# An antibody Fv against a DUF305 domain-containing protein

The target is a DUF305 domain-containing protein from Alphaproteobacteria.

Target sequence: MMDYGSMDHSQMDHGSMMESVDPAAAATPSTRAFKAANSTMHQNMAIPYSGDADKDFIAGMIPHHEGAVAMARVVLEHGKDPEIRKLAEDIIAAQDREISQMKTWQAKNAKP

Starting Fv, numbered sequentially along each chain: VH: EVQLVQSGAEVKKPGSSVKVSCKASGYTFTDYYMHWVRQAPGQGLEWIGEIDPEYDRTKYNQKFKDRATLTVDKSTSTAYMELSSLRSEDTAVYYCARGRDPSKLGGLDVWGQGTLVTVSS VL: DIQMTQSPSSVSASVGDRVTITCKASQSVYSFLAWYQQKPGKSPKLLIYKVGTRESGVPSRFSDSGSGTDFTLTISSLQPEDFATYFCQQSLESPWTFGGGTKVEIK

In silico complex, binder last:
């Protein structure tokens, strides 16, 4: 799909279901923060592919995970439901661990 | 180039008010929160508050909420911090700083040069 | 408010030394912690944000680690230009709070 992956959502018309936001919701701090997290993730995932699947996976997956952590932080700031807040905490812990693992691999494989 | 340029140093008497300006350039002003942080001489950093320039939405450190007012002028890409009922302990360098992104993960990536406000009788 | 306790308050070291600065939060801030460098008479400069992410242009000798309440900034090989005061800052919740600073002096 392509809304910001590869083409579609199309973005246009299909995006209307996903982009259909109550005007009052559009003004809230959480919506602004979710949109920012998504925009930053999308921008940073636009990597120049090397053709090496291992390197390309790592280069794309780090910003993908950072976006998920950013969204979880939005929940910790604005969310009220204890179950969802606990899920957000667990997402942060797991994905930060994976980001650290991926950055370690990247550093080993960038050095001669 | 992203820049934040602040108004000049001020000397104020106790009980008065000060308004510090922060002119932003090199980026879309309404896309980023503006924060205000102060530093008393020889001391650490203290967060005063933030403003979302798109919606004029503010959040304040409780310590300052009755005395600090953060505003923006979108047409000039300028943020303002006003502090009233000044006391000698308000003597500090006042900084504006841009939040790295609205998700607030990124800290404060661009800082103004600082404005010294001296409060003395 | 989340209190940030930073130690040591100062350190004297030689060029080439490894310097470690610690920062402790009064409650978990997960990985939402930033480090700043401030040279005398200058504004703070962001070094690292969200544990593990160096700002563009920051030398690789600066690194950090930690999660939850205990964090470190490491300068792996101190250079003369690293003379400065360093601050940690939690970015989890308002009010954003800073550590008291660590002054690094070059011998």
């Amino acid at each position: 799909m392509m809304d910001y992956g590869s083409m579609d959502h199309s973005q246009m018309d299909h995006g209307s279901m996903m982009e259909s936001v109550d005007p009052a919701a559009a003004a809230t701090p959480s919506t602004r923060a979710f949109k920012a997290a998504n925009s930053t993730m999308h921008q940073n995932m636009a990597i120049p592919y090397s053709g090496d699947a291992d390197k390309d996976f790592i280069a794309g997956m780090i910003p993908h995970h950072e976006g998920a952590v950013a969204m979880a932080r939005v929940v910790l700031e604005h969310g009220k439901d204890p179950e969802i807040r606990k899920l957000a905490e667990d997402i942060i812990a797991a994905q930060d661990r994976e980001i650290s693992q991926m950055k370690t691999w990247q550093a080993k494989n960038a050095k001669p | 180039e992203v820049q934040l340029v602040q108004s000049g140093a001020e000397v104020k008497k106790p009980g008065s008010s000060v308004k510090v300006s922060c002119k932003a350039s090199g980026y879309t002003f309404t896309d980023y929160y503006m924060h205000w942080v102060r530093q008393a001489p020889g001391q650490g950093l203290e967060w005063i508050g933030e403003i979302d320039p798109e919606y004029d939405r503010t959040k304040y450190n409780q310590k300052f909420k009755d005395r600090a007012t953060l505003t923006v002028d979108k047409s000039t890409s300028t943020a303002y911090m006003e502090l009233s009922s000044l006391r000698s302990e308000d003597t500090a360098v006042y900084y504006c700083a841009r939040g790295r992104d609205p998700s607030k993960l990124g800290g404060l990536d661009v800082w103004g040069q600082g404005t010294l406000v001296t409060v003395s009788s | 408010d989340i209190q940030m306790t930073q130690s040591p308050s100062s350190v004297s070291a030689s060029v080439g030394d490894r310097v470690t600065i610690t920062c402790k939060a009064s409650q978990s801030v997960y990985s939402f912690l930033a480090w700043y460098q401030q040279k005398p008479g200058k504004s703070p400069k962001l070094l690292i944000y969200k544990v593990g992410t160096r700002e563009s242009g920051v030398p690789s000798r600066f690194s950090d680690s930690g999660s939850g309440t205990d964090f470190t900034l490491t300068i792996s090989s101190l250079q003369p230009e690293d003379f400065a005061t360093y601050f940690c800052q939690q970015s989890l919740e308002s009010p954003w709070t800073f550590g008291g600073g660590t002054k690094v002096e070059i011998k």

All structures and binding effects described here are computed predictions, and none has been measured.

## Contacts across both chains

The first candidate combines heavy-chain Tyr55Pro + Pro102Glu with light-chain Tyr30Pro. Here the changes sharply lower predicted binding relative to the starting design, which remains the parent, the best design so far. In the parent, heavy-chain Tyr55 rests against target Ala27 and Arg32, and heavy-chain Pro102 against target Arg32 and Ala36. Light-chain Tyr30 covers target Leu76 and hydrogen-bonds to target Glu89. The candidate cannot be placed reliably on the target. Losing aromatic surface and rearranging prolines could both disturb the loops, but no single change can be blamed.

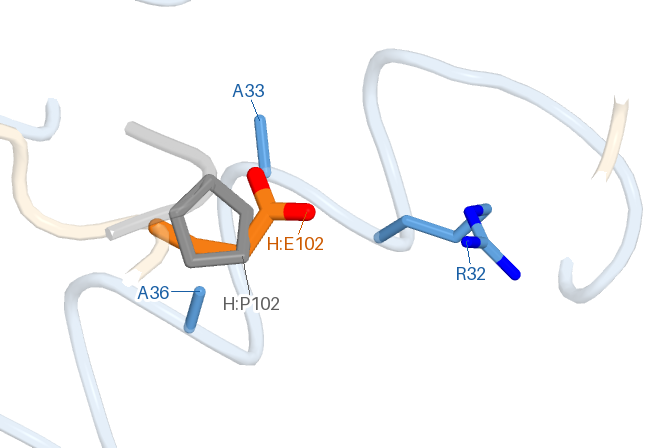
Heavy-chain Pro102Glu near target Arg32, Ala33 and Ala36, with the old side chain gray, the new one orange and target residues blue. In every panel, a dashed line is a polar contact in that particular model; the text goes by what most predictions agree on, which may be fewer bonds.

One would expect the heavy-chain Asp31Tyr + Lys59Leu + Lys104Arg candidate to bind far more weakly than the parent. Heavy-chain Asp31 only grazes target Arg32, but both lysines form salt bridges with target Glu77. The new contacts are uncertain. Leucine cannot pair with a carboxylate, which may account for part of the loss.

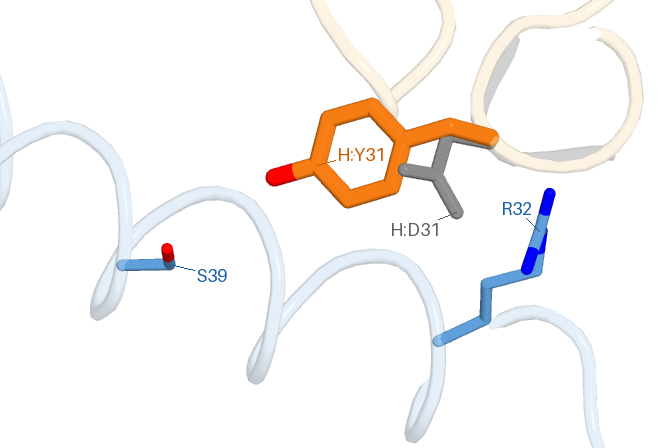
Heavy-chain Asp31Tyr, overlaid on the parent's pose, with target Arg32 and Ser39.

## Light-chain CDR-L2 and CDR-L3

Here's what light-chain Thr53Glu does to this binder: it lowers predicted affinity. The threonine hydrogen-bonds to target Lys103, so glutamate might seem to offer a salt bridge, yet no dependable binding mode emerges. Target Glu66 also lies nearby and may repel the added charge.

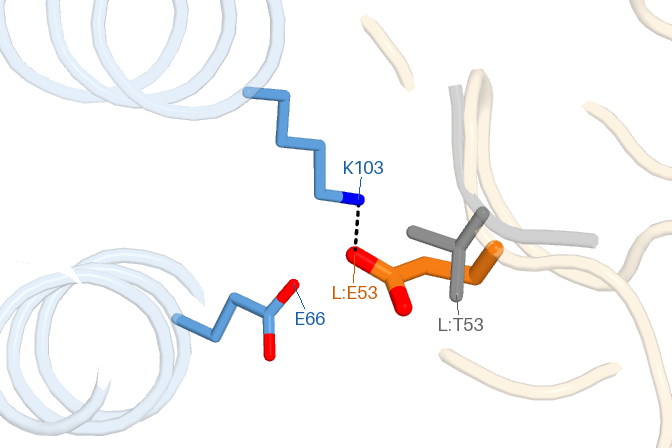
Light-chain Thr53Glu with target Glu66 and Lys103.

Light-chain Leu92Asp probably leaves the binder holding the target much less tightly, according to the prediction. The leucine hydrogen-bonds to target Arg73 through its backbone. Aspartate could do the same, so that bond does not explain the loss, and the candidate's placement is unresolved. A negative charge may be unwelcome near the target helix bearing Glu89.

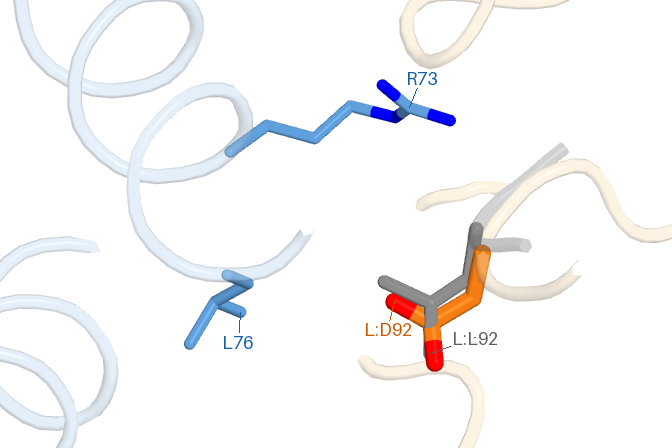
Light-chain Leu92Asp, overlaid on the parent's pose, with target Arg73 and Leu76.

## Heavy-chain CDR-H2 and CDR-H1

Predicted binding after heavy-chain Lys59Arg is greatly reduced. The lysine pairs with target Glu77, and although arginine keeps the charge, it yields no trustworthy complex. The site may need lysine's compact amino group, since arginine's broad, flat tip demands different space and geometry.

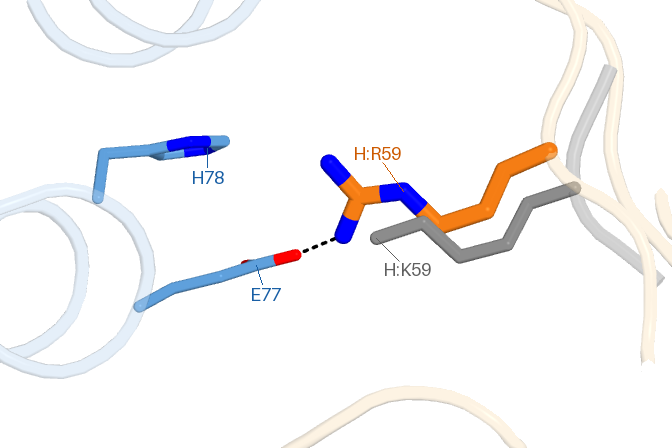
Heavy-chain Lys59Arg with target Glu77 and His78.

Here heavy-chain Arg57Leu lowers modelled binding. The arginine donates a hydrogen bond to the backbone of target Ala27 and lies against target Pro29. Where leucine would sit is unclear, but its side chain cannot supply that bond, so hydrophobic contact alone seems insufficient.

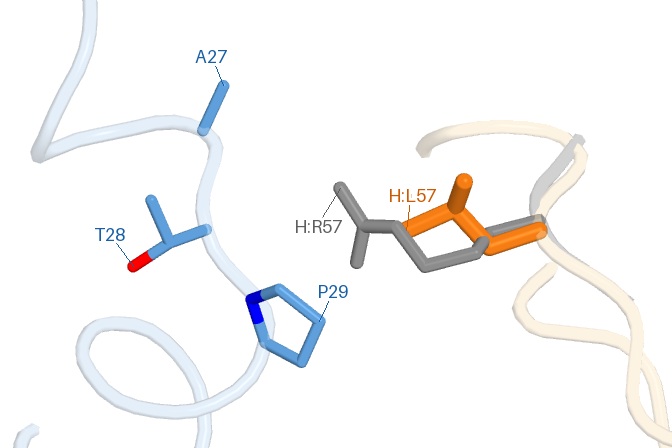
Heavy-chain Arg57Leu, overlaid on the parent's pose, with target Ala27, Thr28 and Pro29.

One would expect the heavy-chain Asp52Ser candidate to bind much more weakly than the parent. The aspartate sits against target Arg32 and forms a salt bridge with it. With short, neutral serine the model finds no convincing arrangement, plausibly because the arginine loses its countercharge.

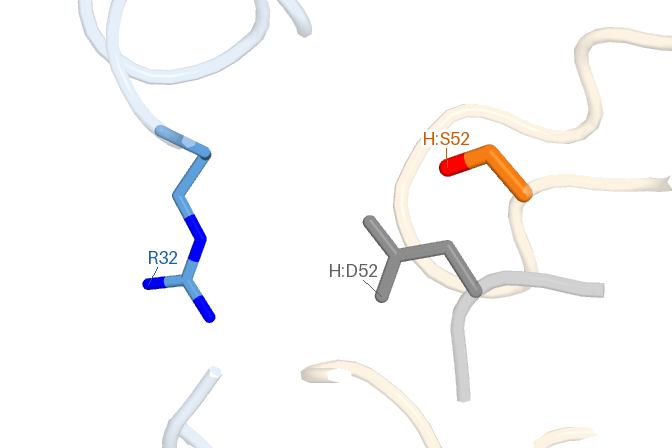
Heavy-chain Asp52Ser with target Arg32.

Here's what heavy-chain Tyr32His does: it raises predicted affinity. Tyrosine and histidine both merely brush target Arg32, and the gains appear elsewhere. Heavy-chain Glu54 now meets that arginine, while heavy-chain Asp101 settles against target Ala36 and hydrogen-bonds to target Thr40. The smaller ring may let neighbouring loops seat more closely. This candidate becomes the parent, carrying heavy-chain His32 forward.

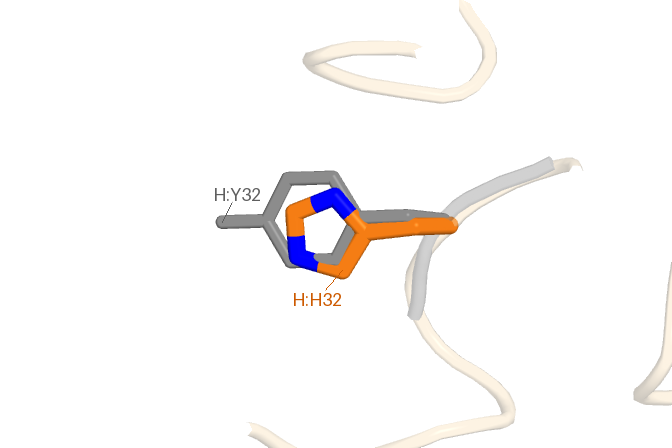
Heavy-chain Tyr32His, with no target residue near enough to draw.

Applied to the new parent, heavy-chain Asp52Ser is predicted to leave the binder far less tightly bound. The aspartate again supplies a salt bridge to target Arg32, and the serine version again has no reliable placement. The contacts gained nearby apparently cannot replace this charge pair.

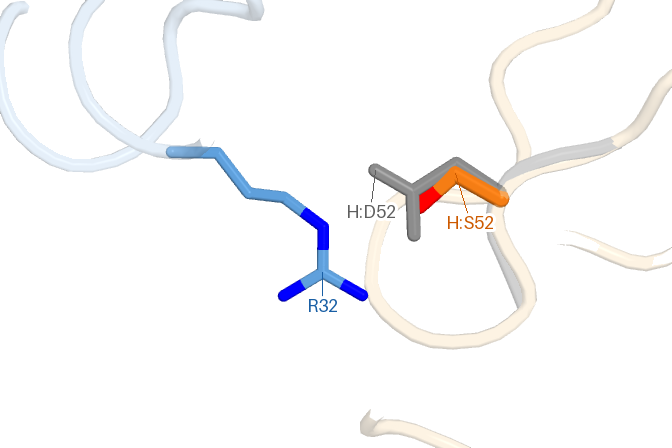
Heavy-chain Asp52Ser, overlaid on the parent's pose, with target Arg32.

Computed binding after heavy-chain Tyr55Leu is about unchanged. Tyrosine contacts target Ala27 and Arg32, and leucine keeps these while adding target Thr28 and Pro29. Meanwhile, heavy-chain Asp52 loses its close packing with target Arg32, and heavy-chain Glu50 approaches the like-charged target Glu77. Gains and costs may cancel, and the aromatic ring appears dispensable. The parent keeps its tyrosine.

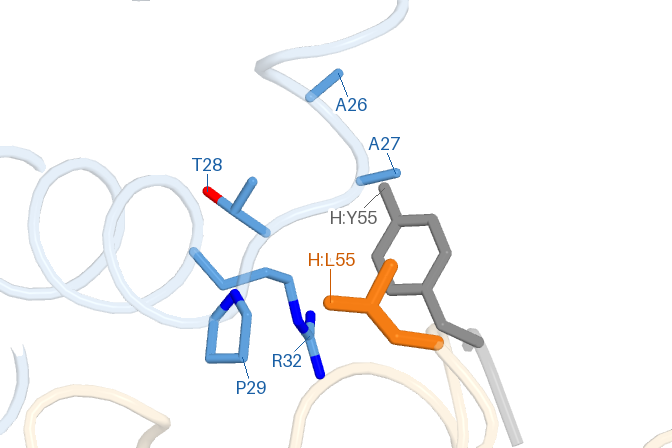
Heavy-chain Tyr55Leu with target Ala26, Ala27, Thr28, Pro29 and Arg32.

## CDR-H3 and the surrounding loops

Here heavy-chain Lys104Gln, together with light-chain Ser31Lys + Thr53Gln, greatly lowers predicted binding. In the parent, heavy-chain Lys104 pairs with target Glu77, light-chain Ser31 hydrogen-bonds to target Asp96, and light-chain Thr53 now only skims target Glu66 and Lys103. The candidate's contacts cannot be assigned. Neutral glutamine forfeits the lysine's salt bridge, a plausible cost that cannot be separated from the other changes.

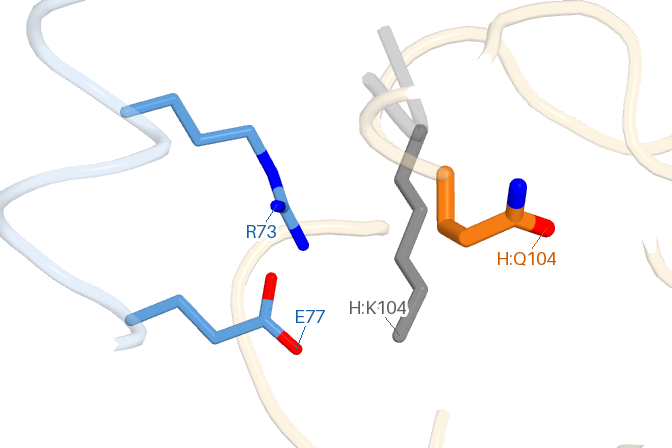
Heavy-chain Lys104Gln, overlaid on the parent's pose, with target Arg73 and Glu77.

One would expect heavy-chain Asp101Pro to make binding far weaker than the parent's. The aspartate touches target Ala36 and hydrogen-bonds to target Thr40, whereas the proline candidate has no well-defined position. Proline removes the polar side chain and restricts the backbone, so it may distort the loop that presents the neighbouring contact residues.

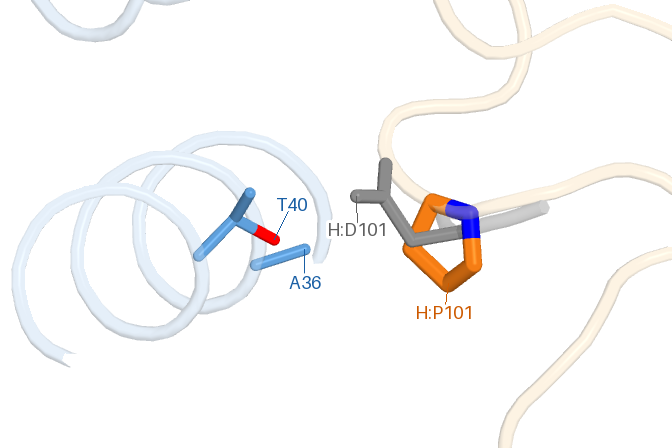
Heavy-chain Asp101Pro, overlaid on the parent's pose, with target Ala36 and Thr40.

Here's what heavy-chain Tyr33His + Lys104Phe with light-chain Ser91Met does: it sharply lowers computed affinity. The phenylalanine gives up the salt bridge to target Glu77 and scarcely reaches target Arg73. Heavy-chain position 33 stays marginal near target Arg32, and light-chain Met91 keeps the backbone hydrogen bond to target Arg73.

The binder also shifts. Heavy-chain Tyr55 gains hydrogen bonds to the backbone of target Ala27 and Thr28, but heavy-chain Arg57 loses its bond to target Ala27, and heavy-chain Asp52 and Asp101 lose packing. The missing salt bridge is one likely contributor.

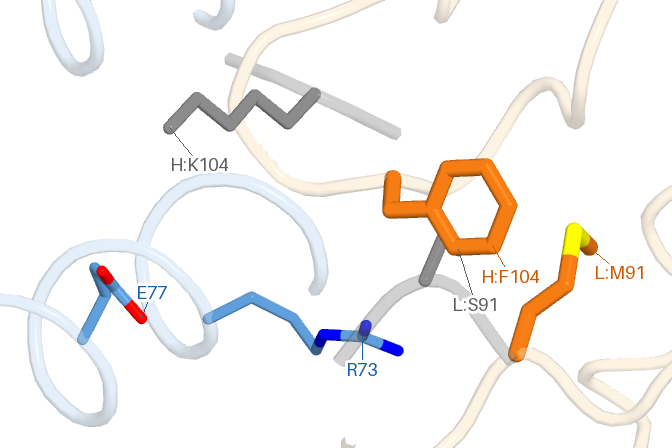
Heavy-chain Lys104Phe and light-chain Ser91Met with target Arg73 and Glu77.

Heavy-chain Lys59Gly + Ser103Met with light-chain Gly52Arg probably leaves a much looser complex, by prediction. In the parent, heavy-chain Lys59 pairs with target Glu77, heavy-chain Ser103 touches target Ala37, and the backbone of light-chain Gly52 hydrogen-bonds to target Lys103. No credible arrangement emerges afterwards. Glycine removes a salt bridge and the new arginine could repel the target lysine, while methionine's own effect stays unknown.

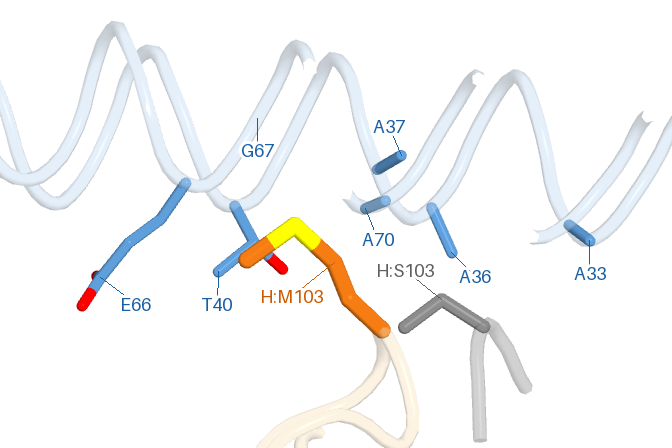
Heavy-chain Ser103Met with target residues including Ala36, Ala37, Thr40 and Ala70.

Expected binding after heavy-chain Asp31Gln + Asp52Tyr with light-chain Trp96Asp is greatly reduced. Heavy-chain Asp31 and light-chain Trp96 make only glancing contact with target Arg32 and Arg73, respectively, while heavy-chain Asp52 forms the salt bridge to target Arg32. The new geometry is uncertain. Losing that bridge fits the serine results, though replacing a large ring with a charge could also unsettle the Fv itself.

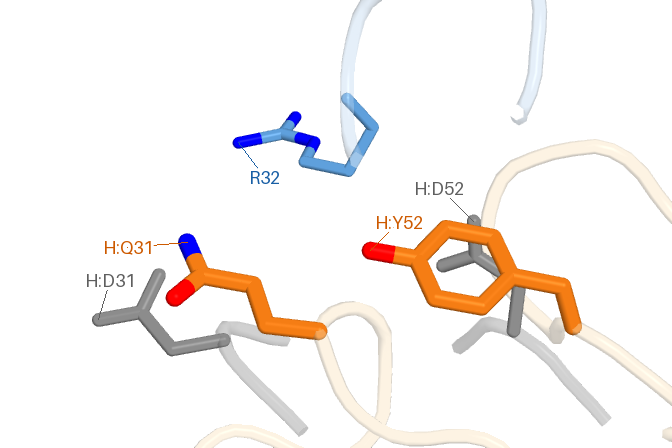
Heavy-chain Asp31Gln + Asp52Tyr with target Arg32.

## CDR-L3, CDR-L1 and CDR-H3 along the helices

Here light-chain Leu92Pro strongly lowers modelled binding. The leucine's backbone hydrogen-bonds to target Arg73, and the proline candidate cannot be positioned with confidence. Proline's ring may bend the loop away from the shape this bond requires.

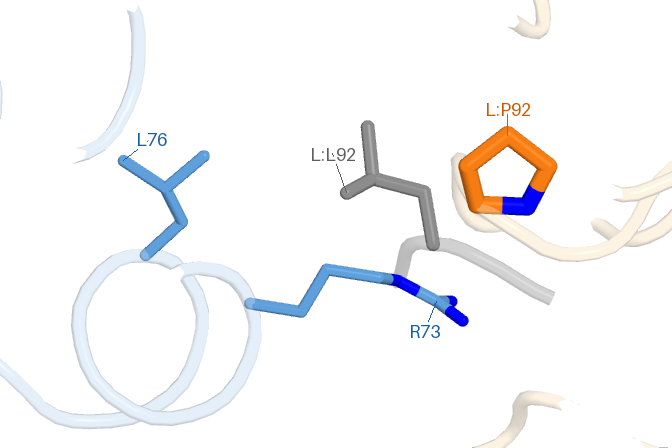
Light-chain Leu92Pro with target Arg73 and Leu76.

One would expect heavy-chain Ser103Trp with light-chain Tyr30Phe + Leu92Arg to give tighter binding than the parent. Where serine touches only target Ala37, tryptophan spreads across target Ala36, Ala37, Thr40 and Ala70, whose small side chains leave room for a broad ring. Light-chain Phe30 retains contact with target Leu76, Glu89 and Ile92 but lacks tyrosine's hydrogen bond to that glutamate. Light-chain Arg92 adds a salt bridge to the same glutamate and preserves the backbone bond to target Arg73.

Elsewhere, heavy-chain Arg57 gains contact with target Thr28, and heavy-chain Pro102 with target Ala33. On the other hand, heavy-chain Asp101 loses its contacts, heavy-chain Asp52 fits less closely against target Arg32, and heavy-chain Glu50 nears target Glu77. The added packing and charge pairing plausibly outweigh these costs, though no change is isolated. All three pass into the new parent.

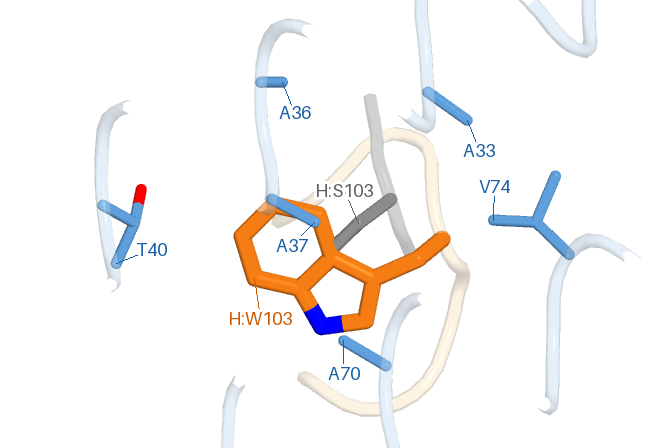
Heavy-chain Ser103Trp with target Ala33, Ala36, Ala37, Thr40, Ala70 and Val74.

Here's what heavy-chain Lys104Trp does to this parent: it greatly lowers predicted affinity. Lysine lies against target Glu77 in a salt bridge, whereas tryptophan only grazes target Arg73. Heavy-chain Asp52 regains packing with target Arg32, but light-chain Lys50 loses its salt bridge to target Asp96. Bulk seems a poor substitute for a well-placed charge, and the change is dropped.

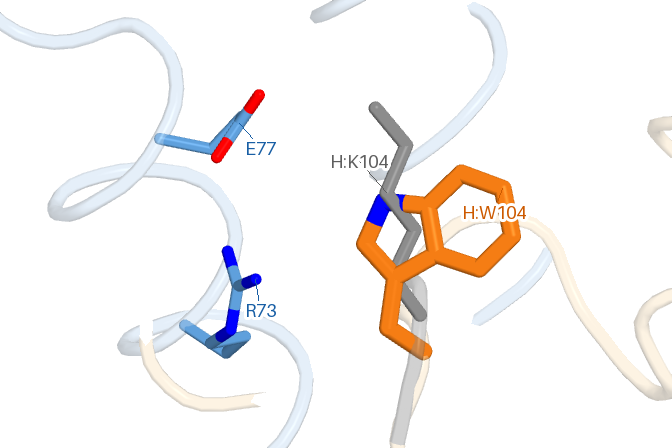
Heavy-chain Lys104Trp with target Arg73 and Glu77.

## The whole interface

The best design carries heavy-chain Tyr32His + Ser103Trp and light-chain Tyr30Phe + Leu92Arg. It is predicted to bind far better than the starting design, with moderate confidence in the modelled interface.

Final sequence: VH: EVQLVQSGAEVKKPGSSVKVSCKASGYTFTDHYMHWVRQAPGQGLEWIGEIDPEYDRTKYNQKFKDRATLTVDKSTSTAYMELSSLRSEDTAVYYCARGRDPWKLGGLDVWGQGTLVTVSS VL: DIQMTQSPSSVSASVGDRVTITCKASQSVFSFLAWYQQKPGKSPKLLIYKVGTRESGVPSRFSDSGSGTDFTLTISSLQPEDFATYFCQQSRESPWTFGGGTKVEIK

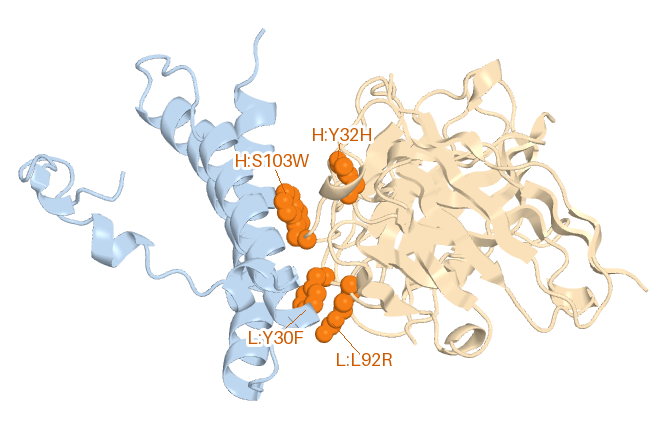
The final complex, with the target pale blue, the binder pale orange and side chains that differ from the start as orange spheres.

The predictions favor matched partners for the target's charges: heavy-chain Asp52 for target Arg32, heavy-chain Lys59 and Lys104 for target Glu77, light-chain Arg92 for target Glu89, and light-chain Lys50 for target Asp96. They also favor hydrogen bonds from heavy-chain Arg57 to the backbone of target Ala27, and between the backbone of light-chain positions 91 and 92 and target Arg73.

Aromatic side chains appear to suit the nonpolar patches, with heavy-chain Trp103 on the alanine-rich surface and light-chain Phe30 and Phe32 around target Ile92. The support for heavy-chain Trp103 and light-chain Phe30 and Arg92 comes only as a set. At the margins, histidine is favored over tyrosine at heavy-chain position 32, and leucine is tolerated at heavy-chain position 55.

The predictions argue against removing the heavy-chain salt bridges, adding acids at light-chain positions 53 or 92, and placing proline at heavy-chain position 101 or light-chain position 92. Even arginine is disfavored in place of heavy-chain Lys59, which suggests that this target needs a match in shape as well as charge.